# Side-chain swaps in an antibody Fv designed against a Flavobacterium dodecin

The target is a dodecin domain-containing protein from an unclassified Flavobacterium, and the sequence shown may be one domain of it.

Target sequence: MSVLKVIELLASSTISWEDAAQKAITKASKSLKNVKSVYIKDQSAAISEGKISEYRTTVKVTFELE

The binder is an antibody Fv, with residues numbered sequentially along each chain.

Starting design: VH: QVQLVQSGAEVKKPGSSVKVSCKASGGIIGDLKISWVRQAPGQGLEWMGWIDIPEGVLNYAQKFQGRVIITADESSNTAYMELNSLKSEDTAVYYCAKVLEDEDGDPDSLVVYYLDIWGQGTMVTVSS VL: DIVLTQTPLSLPVSLGDQASISCRSSQSLVDSNGNTFFHWYLQKPGQSPKLLIYKGSNRYSGVPDRFSGSGSGTDFTLKISRVEAEDLGVYFCSQWLNIADVTFGAGTKLELK

The two are predicted to dock like this:
């Protein structure tokens, strides 16, 4: 029986919400051994001159403890 | 070597907000990872959260979720911590600290984090 | 949450004494590959904390060799072979195992008798 833990990360990207989420996953995977899933909690964006200038997401990352 | 220089002491009323600045000197804030830690008078250290500025990722300690906002402004070379809805219990010295990301050469090793360079601290007093 | 318990909370010494400070974690801070997520900081009177020992046993740059860190799993020890006046202050252990959960011990005050 494994124990699962959840952490919350905020991430941003100039490319897309998907890229922002991937940045969070990549950061988590550098220091957590068994990253299992991600849940997208929120998406938002900064607007400049009528265009999206920054994609923002809040994610919950699930990983397995040893 | 980079230095972190923080804004001056502040006195606040309950229910207000404070925004503490942390300016990089001898380095570029956009290359740094910054953590915020506070210390109430005569007490230990309490972690508040951190930001990875190059990668655009941040995290808040659960205790401060919803009250803390950590940001960086690369044009002013400054990181910020804003704490909202202040209470007397928020009276503390607030530190910014540089996160060192320890990557050894072993591809099977996980990255280890610790705080190598600390700002001088900013005293925030919350009193009616 | 990971709890760090430091003992003693106060350690009165004479200059030249050996000193030993313990920190116990509620869970292992060393993974199966030997990665160690445990560190020591020193806060001298009137100063901000400074990194002393990282990853359990490694002295940070400029830290004298009279400081040594050891331990494994849940039990970690900081030793000072001969205490000097500049070593006085509060020693904090710290863990950063799960990037979103940083905790500190309550501190050990190293002070003159």
């Amino acid at each position: 029986m494994s124990v699962l833990k959840v952490i919350e990360l905020l991430a941003s990207s100039t490319i897309s919400w998907e890229d922002a989420a991937q940045k969070a996953i990549t950061k988590a995977s550098k220091s957590l051994k068994n990253v299992k899933s991600v849940y997208i909690k929120d998406q938002s964006a900064a607007i400049s001159e009528g265009k999206i200038s920054e994609y923002r997401t809040t994610v919950k990352v699930t990983f397995e403890l040893e | 070597q980079v230095q972190l220089v923080q804004s001056g002491a502040e006195v606040k009323k309950p229910g207000s907000s404070v925004k503490v600045s942390c300016k990089a000197s001898g380095g570029i804030i956009g290359d740094l990872k910054i953590s915020w830690v506070r210390q109430a008078p005569g007490q230990g250290l309490e972690w508040m959260g951190w930001i990875d500025i190059p990668e655009g990722v941040l995290n808040y300690a659960q205790k401060f979720q919803g009250r803390v906002i950590i940001t960086a402004d690369e044009s002013s070379n400054t990181a910020y911590m804003e704490l909202n809805s202040l209470k007397s219990e928020d009276t503390a010295v607030y530190y910014c600290a540089k996160v060192l990301e320890d990557e050894d050469g072993d591809p099977d090793s996980l990255v280890v984090y610790y705080l190598d360079i600390w700002g001088q601290g900013t005293m925030v007093t919350v009193s009616s | 949450d990971i709890v760090l318990t430091q003992t003693p909370l106060s350690l009165p010494v004479s200059l030249g004494d050996q000193a030993s400070i313990s920190c116990r974690s509620s869970q292992s801070l060393v993974d199966s590959n030997g990665n160690t997520f445990f560190h020591w900081y020193l806060q001298k009177p009137g100063q901000s904390p400074k990194l002393l020992i990282y990853k359990g046993s490694n002295r940070y740059s400029g830290v004298p060799d009279r400081f040594s860190g050891s331990g494994s799993g849940t039990d970690f020890t900081l030793k000072i072979s001969r205490v000097e006046a500049e070593d006085l202050g509060v020693y904090f252990c710290s863990q950063w195992l799960n990037i979103a959960d940083v905790t500190f011990g309550a501190g050990t005050k190293l002070e003159l008798k």

The site on the target combines a strand running from K5 to S12, a helix bearing K23, K27, K30 and S31, the strand residue F63, and loop residues including K33 and E66. The heavy-chain CDR-H2 lies along the strand and reaches the helix, while CDR-H3 meets the helix. The light-chain CDR-L3 covers a hydrophobic patch around target I7 and L9, and CDR-L1 faces target K33.

All structures and binding effects described here are computed, not measured. Each trial is compared with the baseline, the best design up to that point.

## 1. Heavy-chain N59A and light-chain N33D

Heavy-chain N59, in CDR-H2, hydrogen-bonds to the backbone of target E8 and rests against L9. Light-chain N33, in CDR-L1, has no persistent target contact. Replacing them with alanine and aspartate is predicted to be helpful, and both swaps enter the baseline.

A59 only grazes target E8 and L9, but D33 forms a salt bridge with target K33. Heavy-chain Y113 also gains a hydrogen bond to target K27, while light-chain N98 loses its packing against L32. The new charge pair is a plausible source of the gain, although neither swap is tested alone.

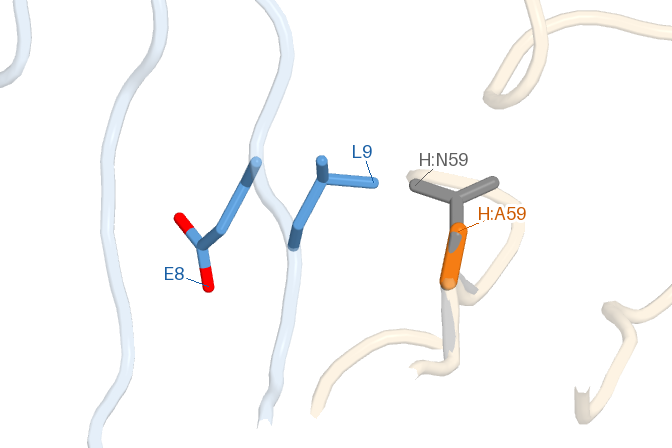
Heavy-chain N59A beside target E8 and L9, with the old side chain in gray, the new one in orange and target residues in blue. In every panel, a dashed line is a polar contact in that particular model; a bond that most other predictions lack is treated as absent in the text.

## 2. Heavy-chain G56L

G56, in CDR-H2, hydrogen-bonds to target S12 through its backbone. The swap to leucine is predicted to be harmless but brings no gain, so the baseline stands.

L56 keeps the backbone-to-backbone bond and lays its side chain against S12. A small polar serine probably offers leucine little hydrophobic surface to bury.

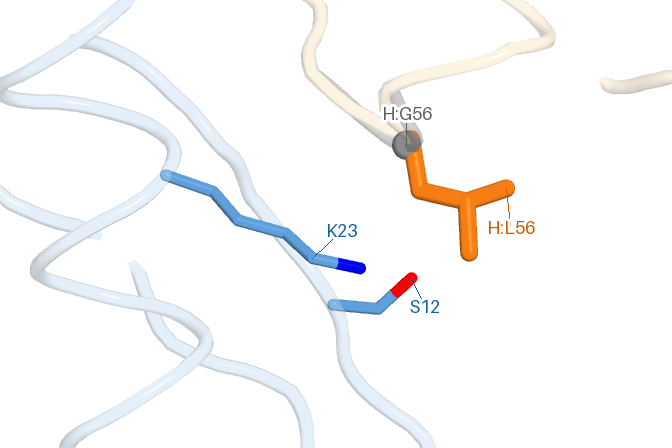
Heavy-chain G56L with target S12 and K23.

## 3. Heavy-chain E103K

This swap reverses the charge of a CDR-H3 residue that has no lasting contact with the target. The variant ranks level with the baseline and is not kept.

K103 does not engage the target either, which probably explains why its charge matters so little. Packing is lost between heavy-chain Y113 and target K27, and between light-chain I99 and target A28, without evident cost.

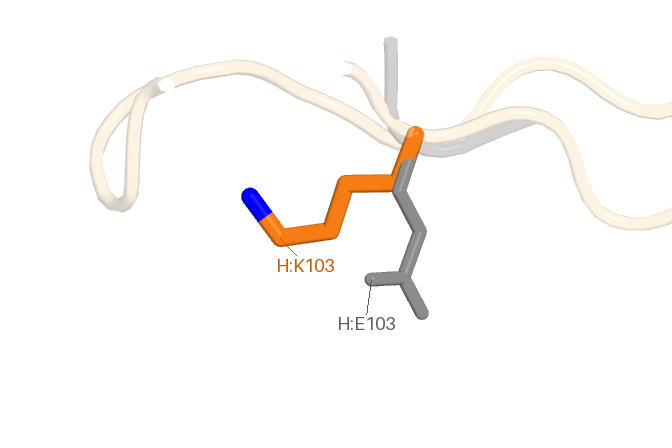
Heavy-chain E103K, with no target residue near enough to be drawn.

## 4. Light-chain I99L

I99, in CDR-L3, sits between strand and helix against target I7, L9, K27 and A28. Leucine is predicted to be tolerated, with no advantage, and the baseline keeps isoleucine.

L99 touches the same residues, suggesting that this largely hydrophobic patch accepts either branching pattern. Light-chain N98 gains contact with target F63, while the heavy chain loses the E101 salt bridge to target K30 and the Y113 hydrogen bond to K27.

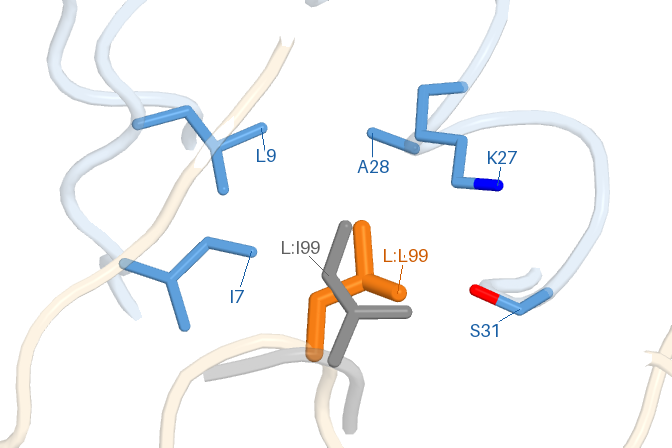
Light-chain I99L among target I7, L9, K27, A28 and S31.

## 5. Heavy-chain G56D and light-chain S32N

Heavy-chain G56 makes backbone hydrogen bonds to target S12, and light-chain S32, in CDR-L1, hydrogen-bonds to target E66. The calculation neither favors nor disfavors the pair of swaps, and the baseline is unchanged.

D56 retains the backbone pairing and adds a salt bridge to target K23, whereas N32 keeps only a faint contact with E66. The gain and loss may cancel, or both may be minor.

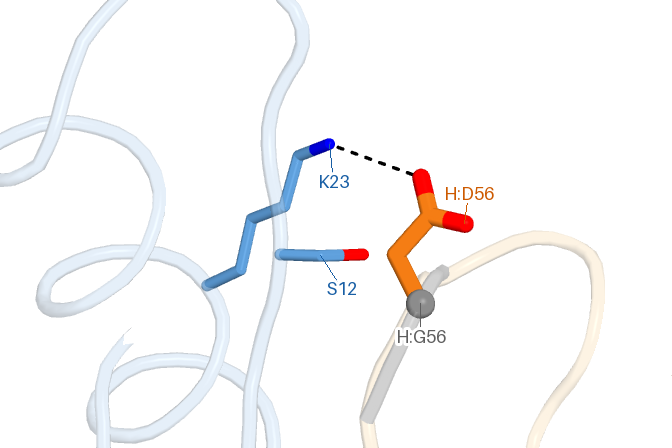
Heavy-chain G56D next to target S12 and K23.

## 6. Heavy-chain D52Y and L58F

Both positions lie in CDR-H2. D52 forms a salt bridge with target K27, and L58 contacts target L10 through both side-chain packing and a backbone hydrogen bond. Making both aromatic is predicted to be damaging, and the swaps are discarded.

F58 preserves the contacts with L10. Y52 still lies against K27 but cannot pair with its charge. Heavy-chain W50 shifts from target K27 to L9, heavy-chain Q65 loses its hydrogen bond to target E8, and the bridge from heavy-chain E101 to target K30 disappears. Loss of the acid at position 52 is a likely cause, though the added bulk at either position could contribute.

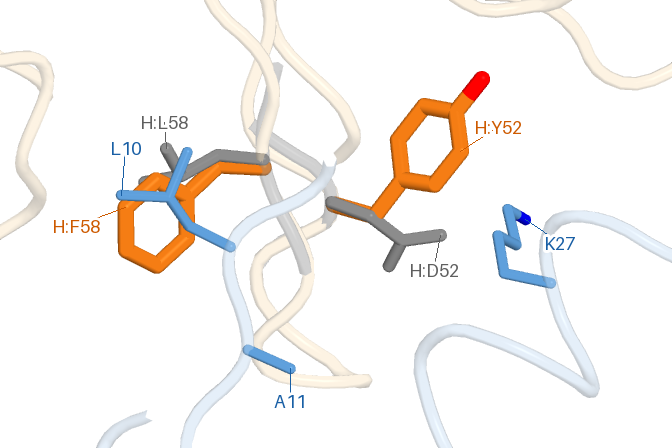
Heavy-chain L58F and D52Y with target L10, A11 and K27.

## 7. Light-chain D31R

D31, in CDR-L1, makes only glancing contact with target K33 and E66. With arginine here, the design ranks about the same, so the baseline holds.

R31 leans on target E66 and forms a salt bridge with it, but light-chain D33 loses its bridge to target K33. With opposite charges close together on this part of the target, the swap appears to trade one ion pair for another.

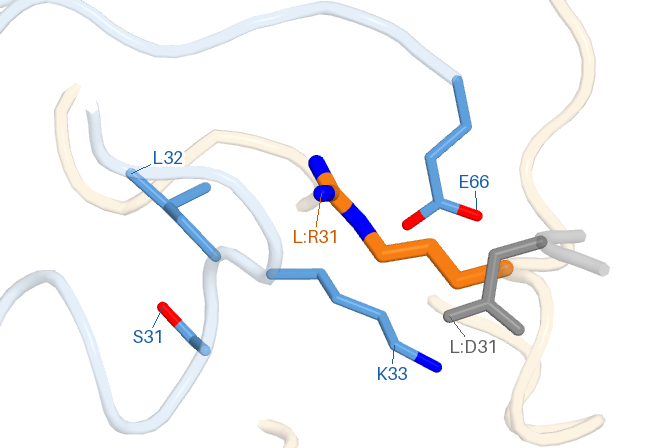
Light-chain D31R near target S31, L32, K33 and E66.

## 8. Heavy-chain G56I

Here a β-branched side chain replaces the glycine whose backbone bonds to target S12. The swap is predicted to be neutral and is not carried forward.

I56 keeps the backbone pairing and adds no packing, and heavy-chain E101 loses its bridge to target K30. Leucine, aspartate and isoleucine all preserve the pairing, which suggests that position 56 works mainly through its main chain.

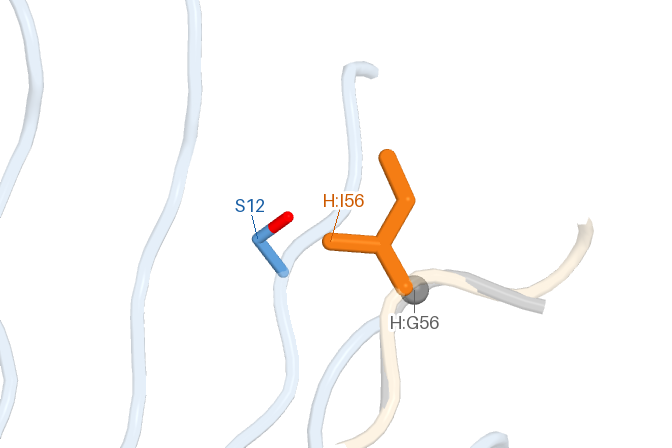
Heavy-chain G56I beside target S12.

## 9. Heavy-chain E55D and V111A

E55, in CDR-H2, only brushes target S12 and K23. V111, in CDR-H3, rests against target K30 and shares a backbone hydrogen bond with it. Shortening both side chains is predicted to be tolerated without benefit, leaving the baseline in place.

D55 forms a salt bridge with target K27, while A111 keeps the backbone bond but gives up the packing. Heavy-chain Y113 also loses its contacts with K27, and light-chain I99 its contact with A28. These losses may offset the new bridge.

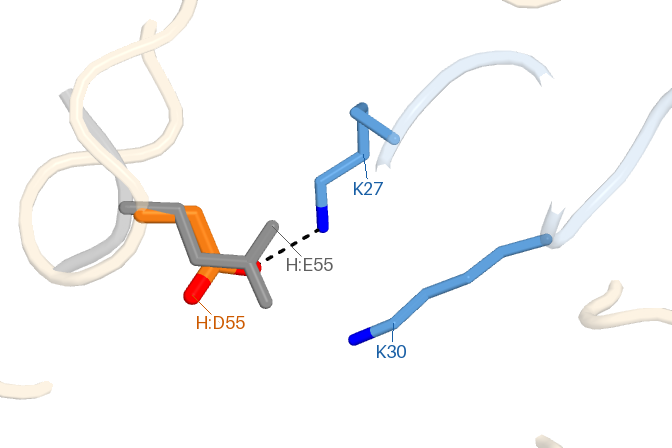
Heavy-chain E55D with target K27 and K30.

## 10. Heavy-chain L58I

L58 meets target L10 with both its backbone and its side chain. The isoleucine variant ranks neither higher nor lower and is set aside.

I58 holds the backbone hydrogen bond but loses the side-chain packing. As at position 56, pairing with the target strand seems to matter more than exact side-chain shape.

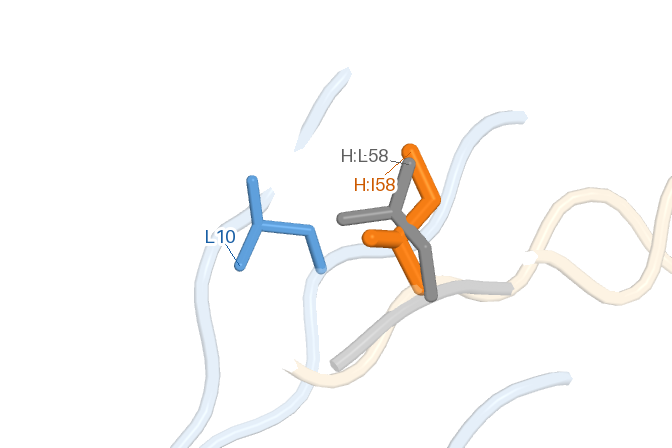
Heavy-chain L58I alongside target L10.

## 11. Light-chain L97V

L97, in CDR-L3, lies at the margin of the interface, just within reach of target S31 and L32. Valine is predicted to be harmless, though no improvement, and the baseline retains leucine.

V97 makes the same slight contacts, and light-chain I99 loses its packing against target A28. Position 97 probably buries too little target surface for a small size change to matter.

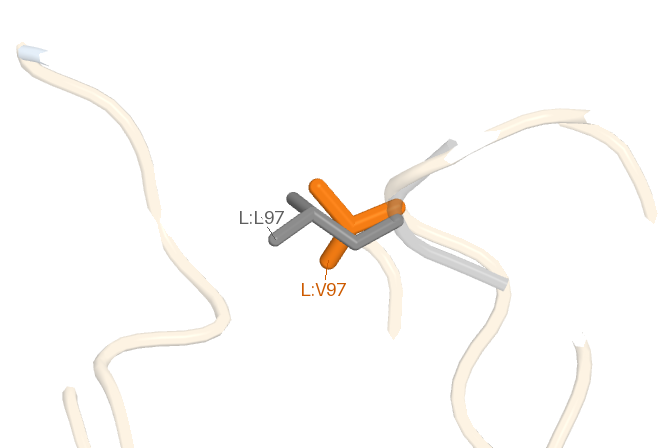
Light-chain L97V, with no target residue close enough to be shown.

## 12. Heavy-chain D52S and light-chain D31W

Heavy-chain D52 is paired with the charge of target K27, while light-chain D31 sits loosely near target K33 and E66. The combination is disfavored by the calculation, and neither swap is kept.

S52 scarcely reaches K27. W31 lies against target K33, whose salt bridge with light-chain D33 is lost. Heavy-chain E55 comes to rest on K27, but the heavy chain also loses the E101 bridge to K30 and the Y113 hydrogen bond to K27.

Together with trial 6, this suggests that the acid at position 52 matters. Neither trial isolates it, however, and the tryptophan may share responsibility here.

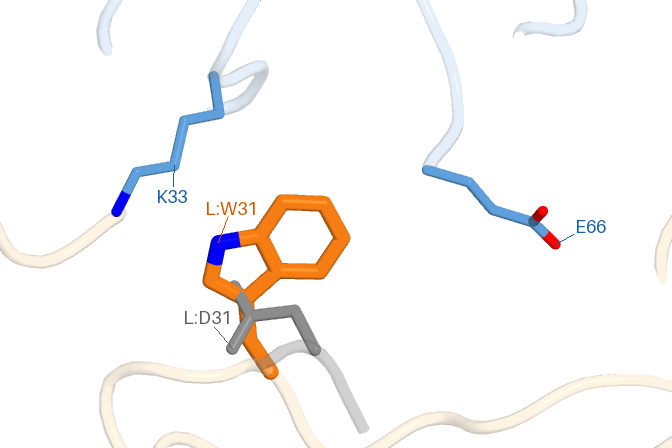
Light-chain D31W near target K33 and E66.

## 13. Light-chain N98G

N98, in CDR-L3, makes weak contacts with target K5, I7, L32 and F63. Removing its side chain leaves the ranking essentially unchanged, and the baseline stays.

G98 skims target S31 and L32. Light-chain I99 and A100 lose their packing against target A28 and I7, respectively, and heavy-chain Y113 exchanges packing against target S31 for a hydrogen bond. The asparagine side chain apparently contributes little.

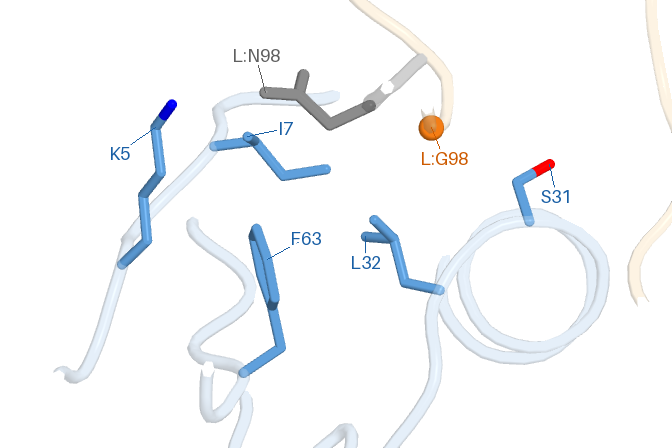
Light-chain N98G with target K5, I7, S31, L32 and F63.

## 14. Heavy-chain E55D and V57I

E55 lies at the fringe of target S12 and K23, while V57, also in CDR-H2, nestles against the target helix at K23, A24 and K27. The two swaps are predicted to have no net effect and are not adopted.

D55 again forms a salt bridge with K27, and the larger I57 extends its contacts to target A11. The heavy chain loses the E101 bridge to K30 and the Y113 hydrogen bond to K27. Neither trial containing D55 improves the design, so another bridge to K27 does not seem sufficient in itself.

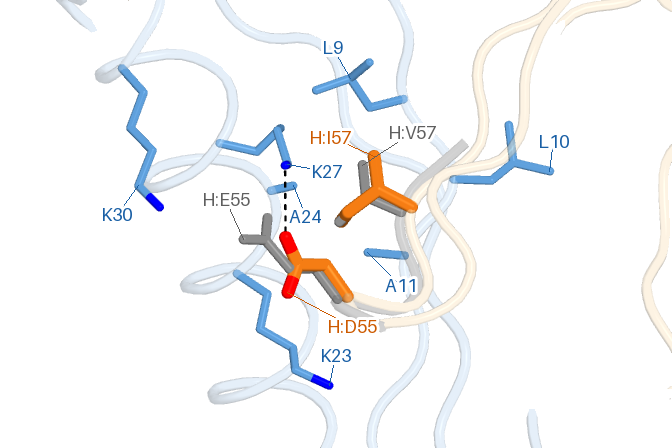
Heavy-chain V57I and E55D with target L9, L10, A11, K23, A24, K27 and K30.

## 15. Heavy-chain K33D

Heavy-chain K33, in CDR-H1, holds a positive charge close to that of target K27. Reversing it with aspartate is predicted to be advantageous, and the swap joins the baseline.

Heavy-chain D33 forms a salt bridge with K27, and light-chain N98 gains contact with target F63. The gain comes despite the loss of the heavy-chain E101 bridge to K30 and the Y113 contacts with K27. The likely reason is that this single swap turns a repulsion into an attraction, whereas E55D has no such repulsion to remove.

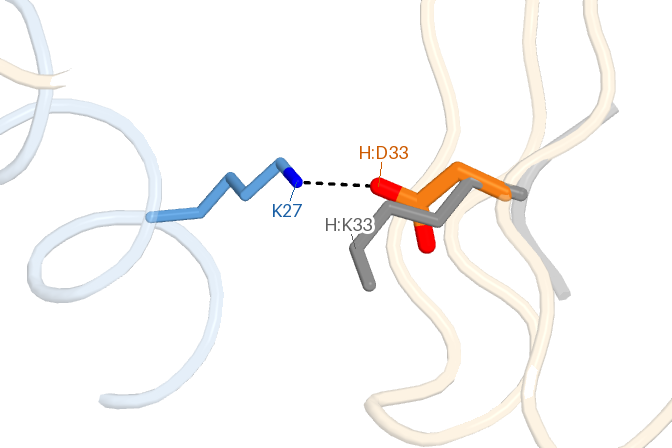
Heavy-chain K33D facing target K27.

## The final design

The best design carries heavy-chain K33D and N59A and light-chain N33D. It ranks far higher than the starting design, and its interface is predicted with confidence.

Final design: VH: QVQLVQSGAEVKKPGSSVKVSCKASGGIIGDLDISWVRQAPGQGLEWMGWIDIPEGVLAYAQKFQGRVIITADESSNTAYMELNSLKSEDTAVYYCAKVLEDEDGDPDSLVVYYLDIWGQGTMVTVSS VL: DIVLTQTPLSLPVSLGDQASISCRSSQSLVDSDGNTFFHWYLQKPGQSPKLLIYKGSNRYSGVPDRFSGSGSGTDFTLKISRVEAEDLGVYFCSQWLNIADVTFGAGTKLELK

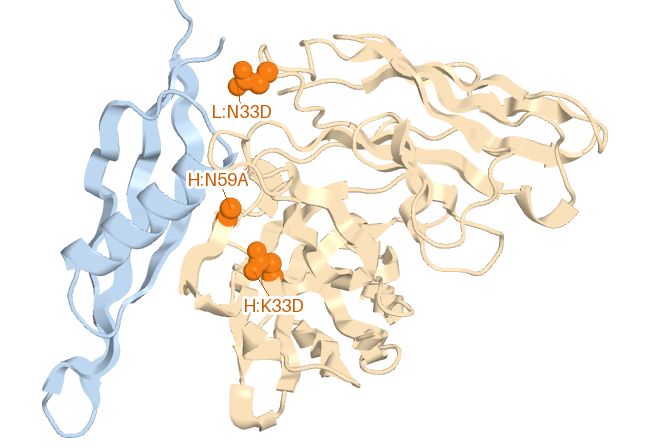
The whole final complex, with the target in pale blue, the binder in pale orange and the side chains that differ from the start as orange spheres.

## What this target wants from a binder

The predictions chiefly favor acidic side chains facing the target's lysines. Target K27 is met by heavy-chain D33, D52 and E101, and target K33 by light-chain D31 and D33. Only heavy-chain K33D is shown to help on its own, since light-chain N33D arrives together with heavy-chain N59A.

The modelled interface also relies on backbone hydrogen bonds from heavy-chain positions 56, 58 and 111 to target S12, L10 and K30, and these survive every side chain tried there. Hydrophobic cover comes from heavy-chain W50 and V57 and light-chain I99 and A100, over target I7, L9 and the adjoining helix. Similar aliphatic residues are tolerated at heavy-chain 57 and light-chain 99, while swaps at the outlying heavy-chain 103 and light-chain 97 and 98 make little difference.

The predictions argue against a positive charge near target K27 and, less directly, against giving up heavy-chain D52. They also give no reason to add bulk, as no variant with a larger hydrophobic side chain ranks above its baseline.